Scientist: The target is a DUF3239 domain-containing protein from a Cytophagales bacterium.

Target sequence: MSTEKLYTMSDEATATNPGRAKVNPLVWTVYHPVAVGFRVMMIALSGYWAIQHSWWWGLLMAPFLFSMGYYWLAKKEHFKHGDSNGGLVVGVKPYRVAVATSLTKVWGEEYPVVKVIEVRSLKKLSLGDRIPTVALYYPTDDEKDPHWETFDPIPLHYITWSRKKIDRAMGTYPAEQWEALREGLEEIEDPTQLGLYRVKQETSHWALLIPDDVDDGPKDS

Starting binder: MPPPPYYSDDPDEAFLYEVSDDFDDRNPFFGFLLDLVRFFNPFLGRRGRRAAARFMRRLYDRLVAAE

Colleague: All structures and binding effects here are computed predictions, not measurements.

Scientist: The first mutant takes binder Asp10 to Asn, Asp22 to Glu and Asp35 to Leu. Asp10 has no lasting contact, Asp22 hydrogen-bonds to target His32 and Tyr158, and Asp35 bonds to target Arg39 and Ser67. Is predicted binding more or less avid than for the reference, our starting design?

Colleague: Far less avid. Glu22 loses target His32, and Leu35 keeps only nonpolar contacts. The lost polar bonds probably outweigh a new salt bridge from binder Arg26 to target Glu118.

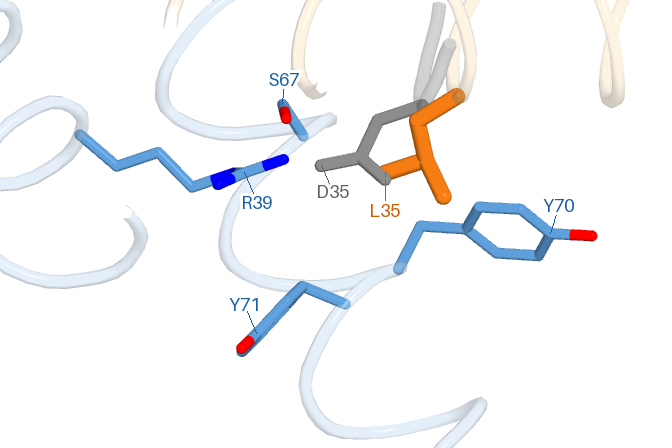
Asp35 to Leu by target Arg39, Ser67, Tyr70 and Tyr71, with old side chains gray, new ones orange and target residues blue. These views use one predicted model apiece and draw its polar contacts as dashes; the text goes by what most predictions agree on, which may be fewer bonds.

Scientist: What verdict do the predictions give Leu36 to Phe with Arg38 to Glu? The originals rest against target Pro63 and Tyr70, respectively.

Colleague: Unfavourable; binding drops sharply. Phe36 adds target Phe66 and Glu38 hydrogen-bonds to target Tyr70, but the binder shifts and its Asp24 loses target Arg39. Extra contacts apparently cannot repay that disruption.

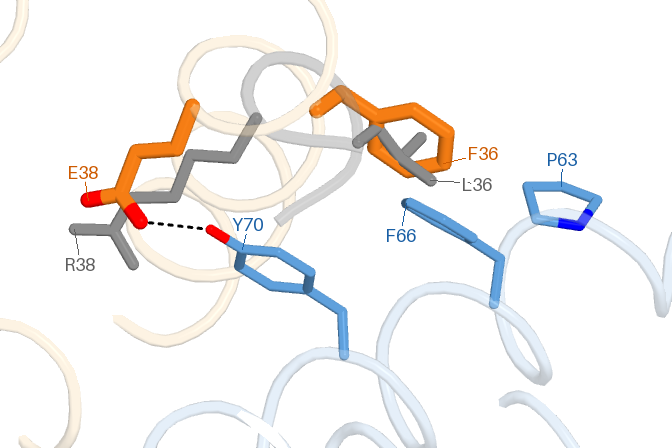
Leu36 to Phe and Arg38 to Glu by target Pro63, Phe66 and Tyr70.

Scientist: Good or bad for predicted binding: Pro5 to Phe, Glu18 to Arg and Asp24 to Leu? Pro5 touches target Tyr138, Glu18 grazes target Glu149, and Asp24 pairs with target Arg39.

Colleague: Bad. Arg18 pairs with target Glu149, but Phe5 finds no steady partner, Leu24 cannot form a salt bridge, and the binder moves. Those losses may mask a useful edit.

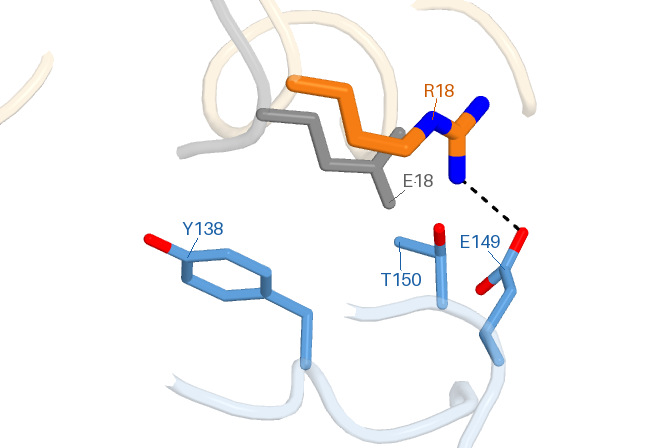
Glu18 to Arg by target Tyr138, Glu149 and Thr150.

Scientist: How do Tyr7 to Arg, Glu18 to Met and Pro28 to Val look in the model? Tyr7 lies against target Pro139, Glu18 skims target Tyr138, and Pro28 meets target Val34 and Phe38.

Colleague: Poor; binding deteriorates greatly. Met18 touches Tyr138 and Val28 keeps proline's partners, but Arg7 leaves Pro139. The binder shifts, loosening its Asp25 from target Val34, Ala35 and Arg120, which may explain the drop.

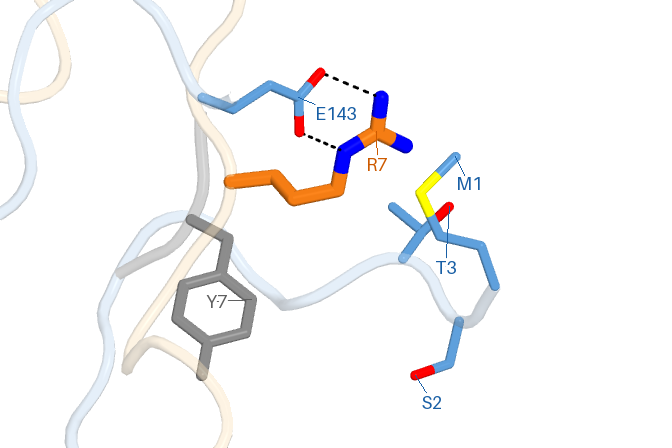
Tyr7 to Arg by target Met1, Ser2, Thr3 and Glu143, with the old binder overlaid on the new pose.

Scientist: Is predicted binding enhanced by Asp10 to Asn, Arg26 to Tyr and Arg38 to Met? Asp10 is free, Arg26 sits near the like-charged target Arg120, and Arg38 touches target Tyr70.

Colleague: No, diminished. Met38 still meets Tyr70, while Asn10 and Tyr26 hold nothing steadily. The contacts don't explain the decline.

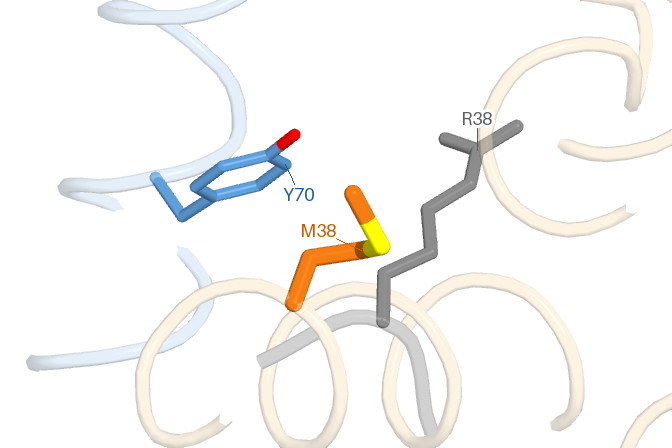
Arg38 to Met by target Tyr70.

Scientist: Do Asp24 to Val and Asp25 to Tyr make modelled binding more or less avid? Asp24 pairs with target Arg39; Asp25 pairs with target Arg120 and hydrogen-bonds to the backbone of target Val34 and Ala35.

Colleague: Much less avid, with no reliable placement of the binder. That backbone begins a helix, where exposed amide groups welcome a carboxylate, so removing both acids plausibly removes an anchor.

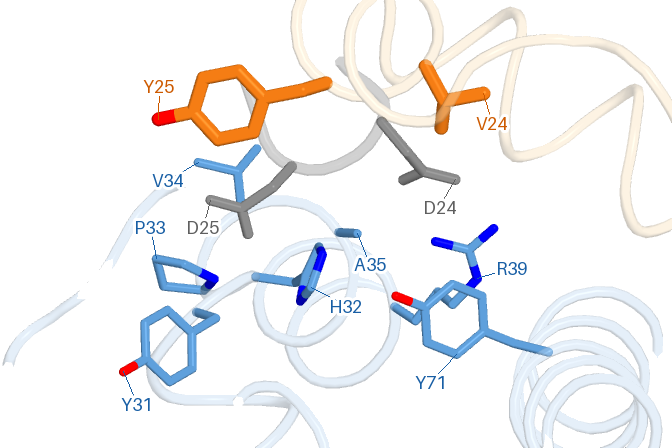
Asp24 to Val and Asp25 to Tyr by target Val34, Ala35 and Arg39.

Scientist: What is the computed verdict on Asp21 to Ser with Phe29 to Tyr? Asp21 touches target Trp28 and pairs with target Lys75; Phe29 meets target Phe38.

Colleague: Unfavourable; binding goes down. Tyr29 keeps its partner and Ser21 hydrogen-bonds to target His32, but the pose changes. Losing the Lys75 salt bridge may be the cost.

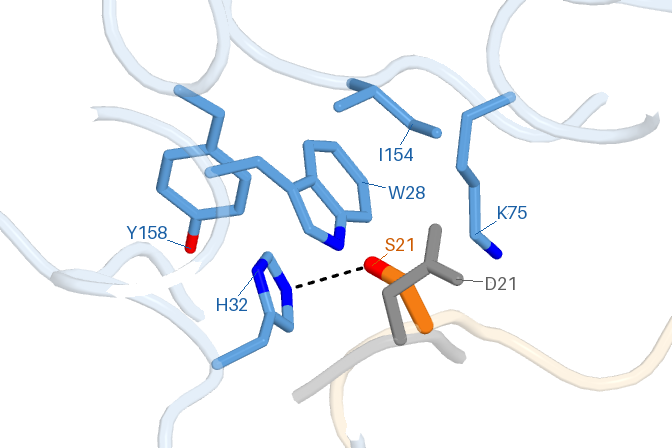
Asp21 to Ser by target Trp28, His32 and Lys75.

Scientist: Are Tyr6 to Phe, Asp22 to Ala and Pro28 to Asn predicted to be good or bad? Tyr6 has no regular partner, Asp22 bonds to target His32 and Tyr158, and Pro28 meets target Val34 and Phe38.

Colleague: Very bad, and the pose is uncertain. Alanine cannot make those hydrogen bonds, and asparagine is polar for that greasy patch; either could matter.

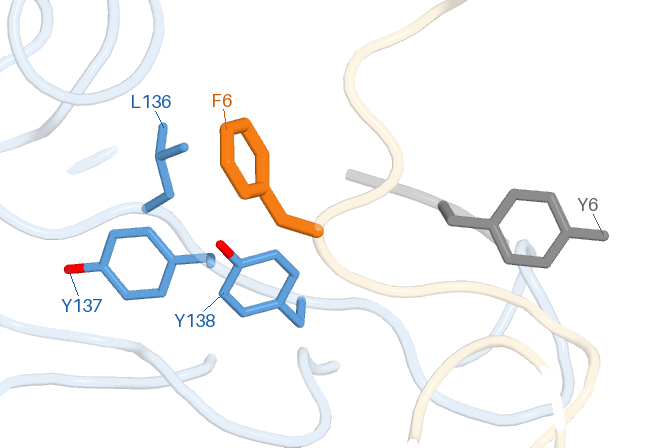
Tyr6 to Phe by target Leu136, Tyr137 and Tyr138, overlaid on the earlier pose.

Scientist: How does modelled binding look with Asp25 to Phe and Phe39 to Tyr? Asp25 holds target Val34, Ala35 and Arg120, and Phe39 touches target Phe66.

Colleague: Very poor, with no dependable pose. A ring again replaces the carboxylate at 25, the likelier problem, though Tyr39's hydroxyl could contribute.

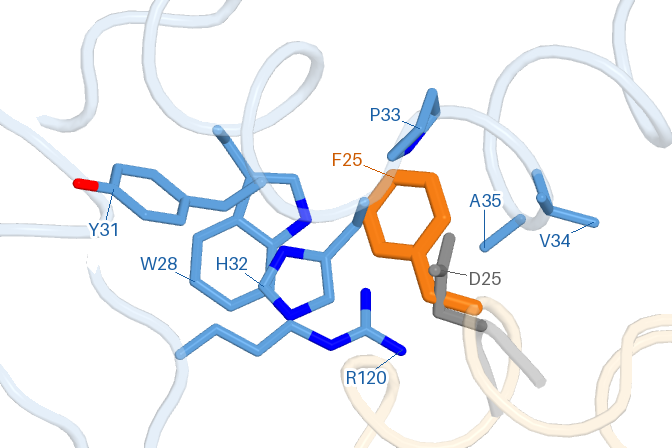
Asp25 to Phe by target His32, Val34, Ala35 and Arg120, overlaid on the earlier pose.

Scientist: Do Asp25 to Leu, Pro28 to Leu and Phe29 to Leu enhance predicted binding? Asp25 bonds to the target backbone, and the other two lean on target Phe38.

Colleague: No, it is greatly diminished, and no convincing arrangement emerges. Leucine is nearer aspartate's size but cannot accept hydrogen bonds, suggesting chemistry matters beyond bulk. The other edits may share the blame.

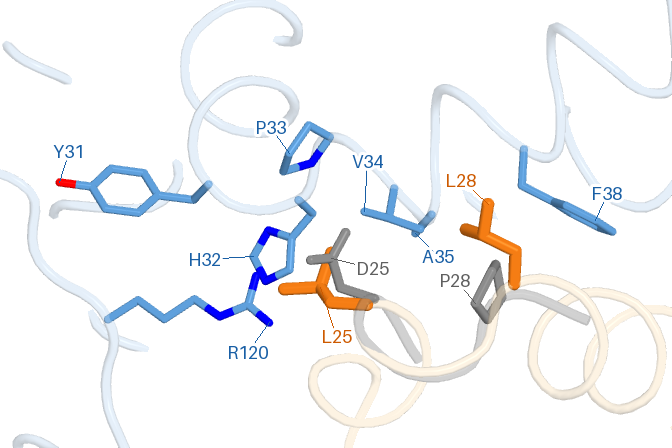
Asp25 to Leu and Pro28 to Leu by target Val34, Ala35, Phe38 and Arg120, overlaid on the earlier pose.

Scientist: With Tyr6 to Leu and Phe40 to Trp, is expected binding more or less avid? Tyr6 is unengaged, and Phe40 touches target Phe66.

Colleague: About equally avid, so the reference stays. The binder shifts, Leu6 remains unengaged and Trp40 only brushes Phe66. That contact may be peripheral.

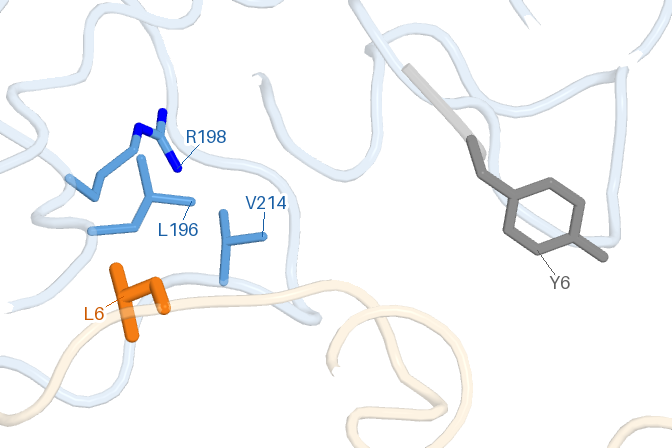
Tyr6 to Leu by target Leu196, Arg198 and Val214, with the old binder overlaid on the new pose.

Scientist: What is the predicted verdict on Asp22 to Asn, Asp24 to Ser and Phe40 to Met? Their respective target partners include His32, Arg39 and Phe66.

Colleague: Strongly unfavourable, without a trustworthy pose. Two negative charges disappear near target Arg120 and Arg39, and neutral polar groups may be inadequate substitutes.

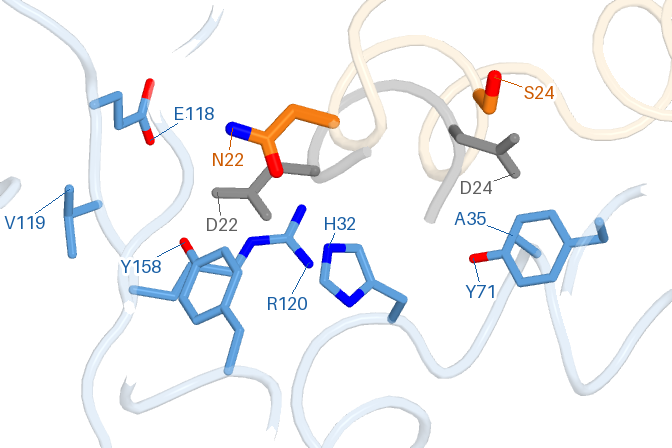
Asp22 to Asn and Asp24 to Ser by target His32, Ala35, Arg120 and Tyr158.

Scientist: Good or bad in the model: Asp25 to Glu, Pro28 to Val and Phe32 to Met? Asp25 bonds to the target backbone, Pro28 touches target Val34 and Phe38, and Phe32 sits among target Phe38, Pro63, Phe64 and Ser67.

Colleague: Neither, so we keep the reference. In a shifted pose, Glu25 retains the backbone bonds but not the Arg120 salt bridge, Val28 keeps its partners, and Met32 reaches target Met42. Preserving the carboxylate and the nonpolar character probably suffices.

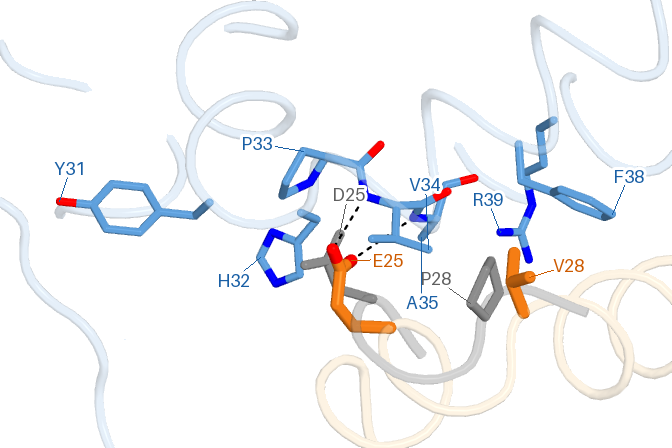
Asp25 to Glu and Pro28 to Val by target His32, Val34, Ala35 and Phe38.

Scientist: How do Asp35 to Glu and Arg38 to Asp look for predicted binding? Asp35 bonds to target Arg39 and Ser67, and both touch target Tyr70.

Colleague: Very poor; the binder's position is unresolved. The longer Glu35 may misplace its carboxylate, and both mutants with an acid at 38 fare badly, though neither isolates it.

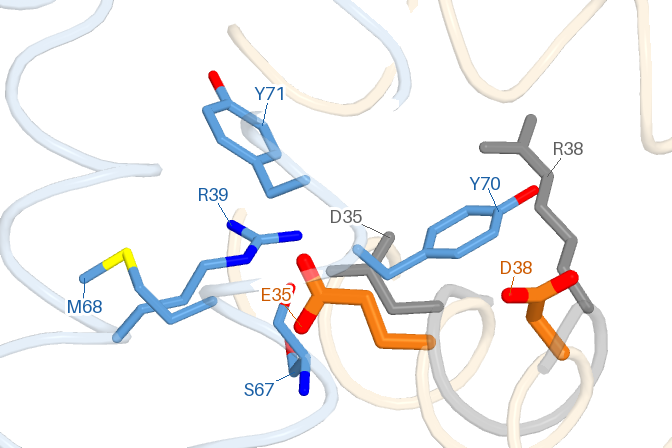
Asp35 to Glu and Arg38 to Asp by target Arg39, Ser67 and Tyr70, overlaid on the earlier pose.

Scientist: Is modelled binding enhanced by Tyr7 to Arg, Glu18 to Arg and Arg38 to Phe? The originals touch target Pro139, graze target Glu149 and meet target Tyr70, respectively.

Colleague: Yes, enhanced, and this becomes the reference. The pose adjusts, with Arg7 against Pro139, Arg18 salt-bridged to Glu149 and Phe38 against Tyr70. Charge pairing and ring contact plausibly help, but both arginines also appear in weaker mutants, so no edit earns sole credit.

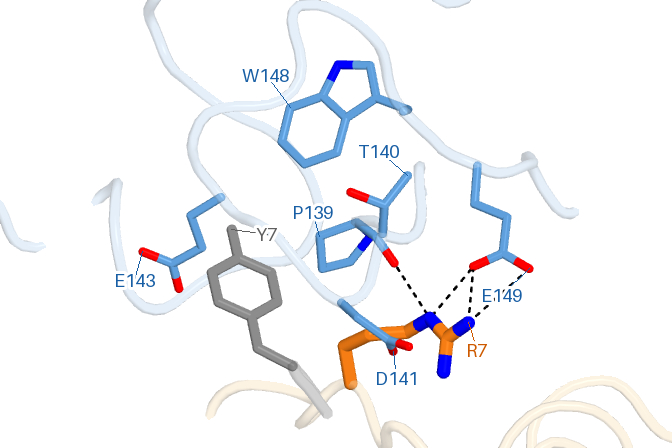
Tyr7 to Arg by target Pro139, Asp141, Glu143 and Trp148.

Scientist: Do Asn27 to His and Gly48 to Ala give more or less avid predicted binding than this reference? Neither original steadily touches the target.

Colleague: Far more avid, and both are carried forward. Neither new residue makes a steady contact, though binder Tyr6 now meets target Tyr138. Alanine may stabilise the binder's fourth helix, and His27 may shape its loop, but contacts hardly explain the gain.

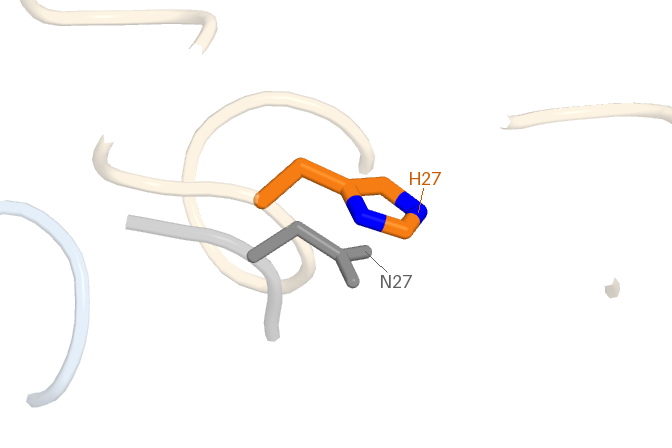
Asn27 to His, with no target residue close enough to draw.

Scientist: What verdict do the predictions give Phe29 to Ile, Leu36 to Asp and Phe38 to Leu? These binder residues touch target Phe38, Pro63 and Tyr70, respectively.

Colleague: Unfavourable; binding falls steeply and no credible pose remains. Removing two rings and putting a charge against a nonpolar surface could each hurt. The reference stays.

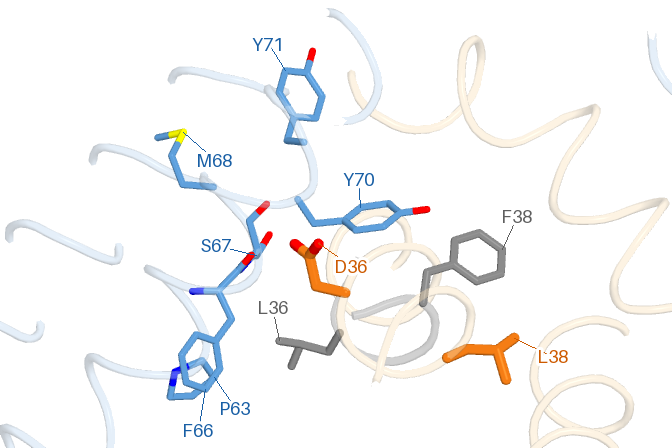
Leu36 to Asp and Phe38 to Leu by target Pro63, Phe66 and Tyr70, overlaid on the earlier pose.

Scientist: Which design is best overall?

Colleague: The one carrying Tyr7 to Arg, Glu18 to Arg, Asn27 to His, Arg38 to Phe and Gly48 to Ala. Its interface is confidently modelled, and its predicted binding far exceeds the start's.

Final binder: MPPPPYRSDDPDEAFLYRVSDDFDDRHPFFGFLLDLVFFFNPFLGRRARRAAARFMRRLYDRLVAAE

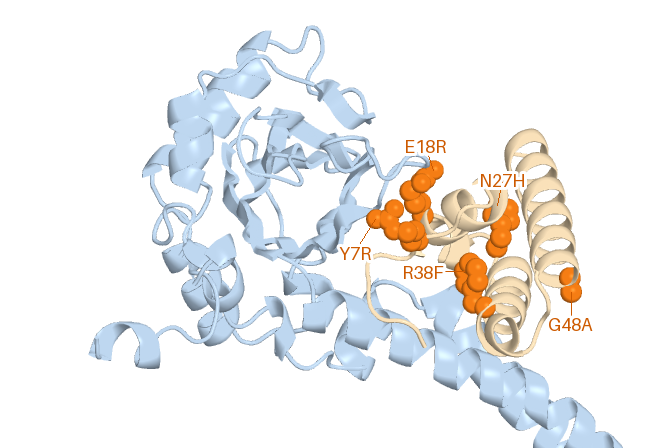
The final complex, with the target pale blue, the binder pale orange and changed side chains as orange spheres.

Scientist: What does this target want from a binder?

Colleague: The predictions favor an acidic cluster beside a nonpolar helix face. Binder Asp21 pairs with target Lys75, Asp22 and Asp25 with target Arg120, and Asp24 and Asp35 with target Arg39. Position 25 appears to need a carboxylate for the backbone of target Val34 and Ala35.

Binder positions 28, 29, 32, 36, 38, 39 and 40 favor nonpolar, often aromatic, side chains against target Phe38, Pro63, Phe64, Phe66 and Tyr70. Arginines at binder 7 and 18 suit target Glu143 and Glu149, and His27 and Ala48 are worth keeping together.

Since edits come in groups, individual assignments are tentative, but the predictions argue against neutralising the acids, lengthening binder Asp22 or Asp35, and putting acids at binder 36 or 38.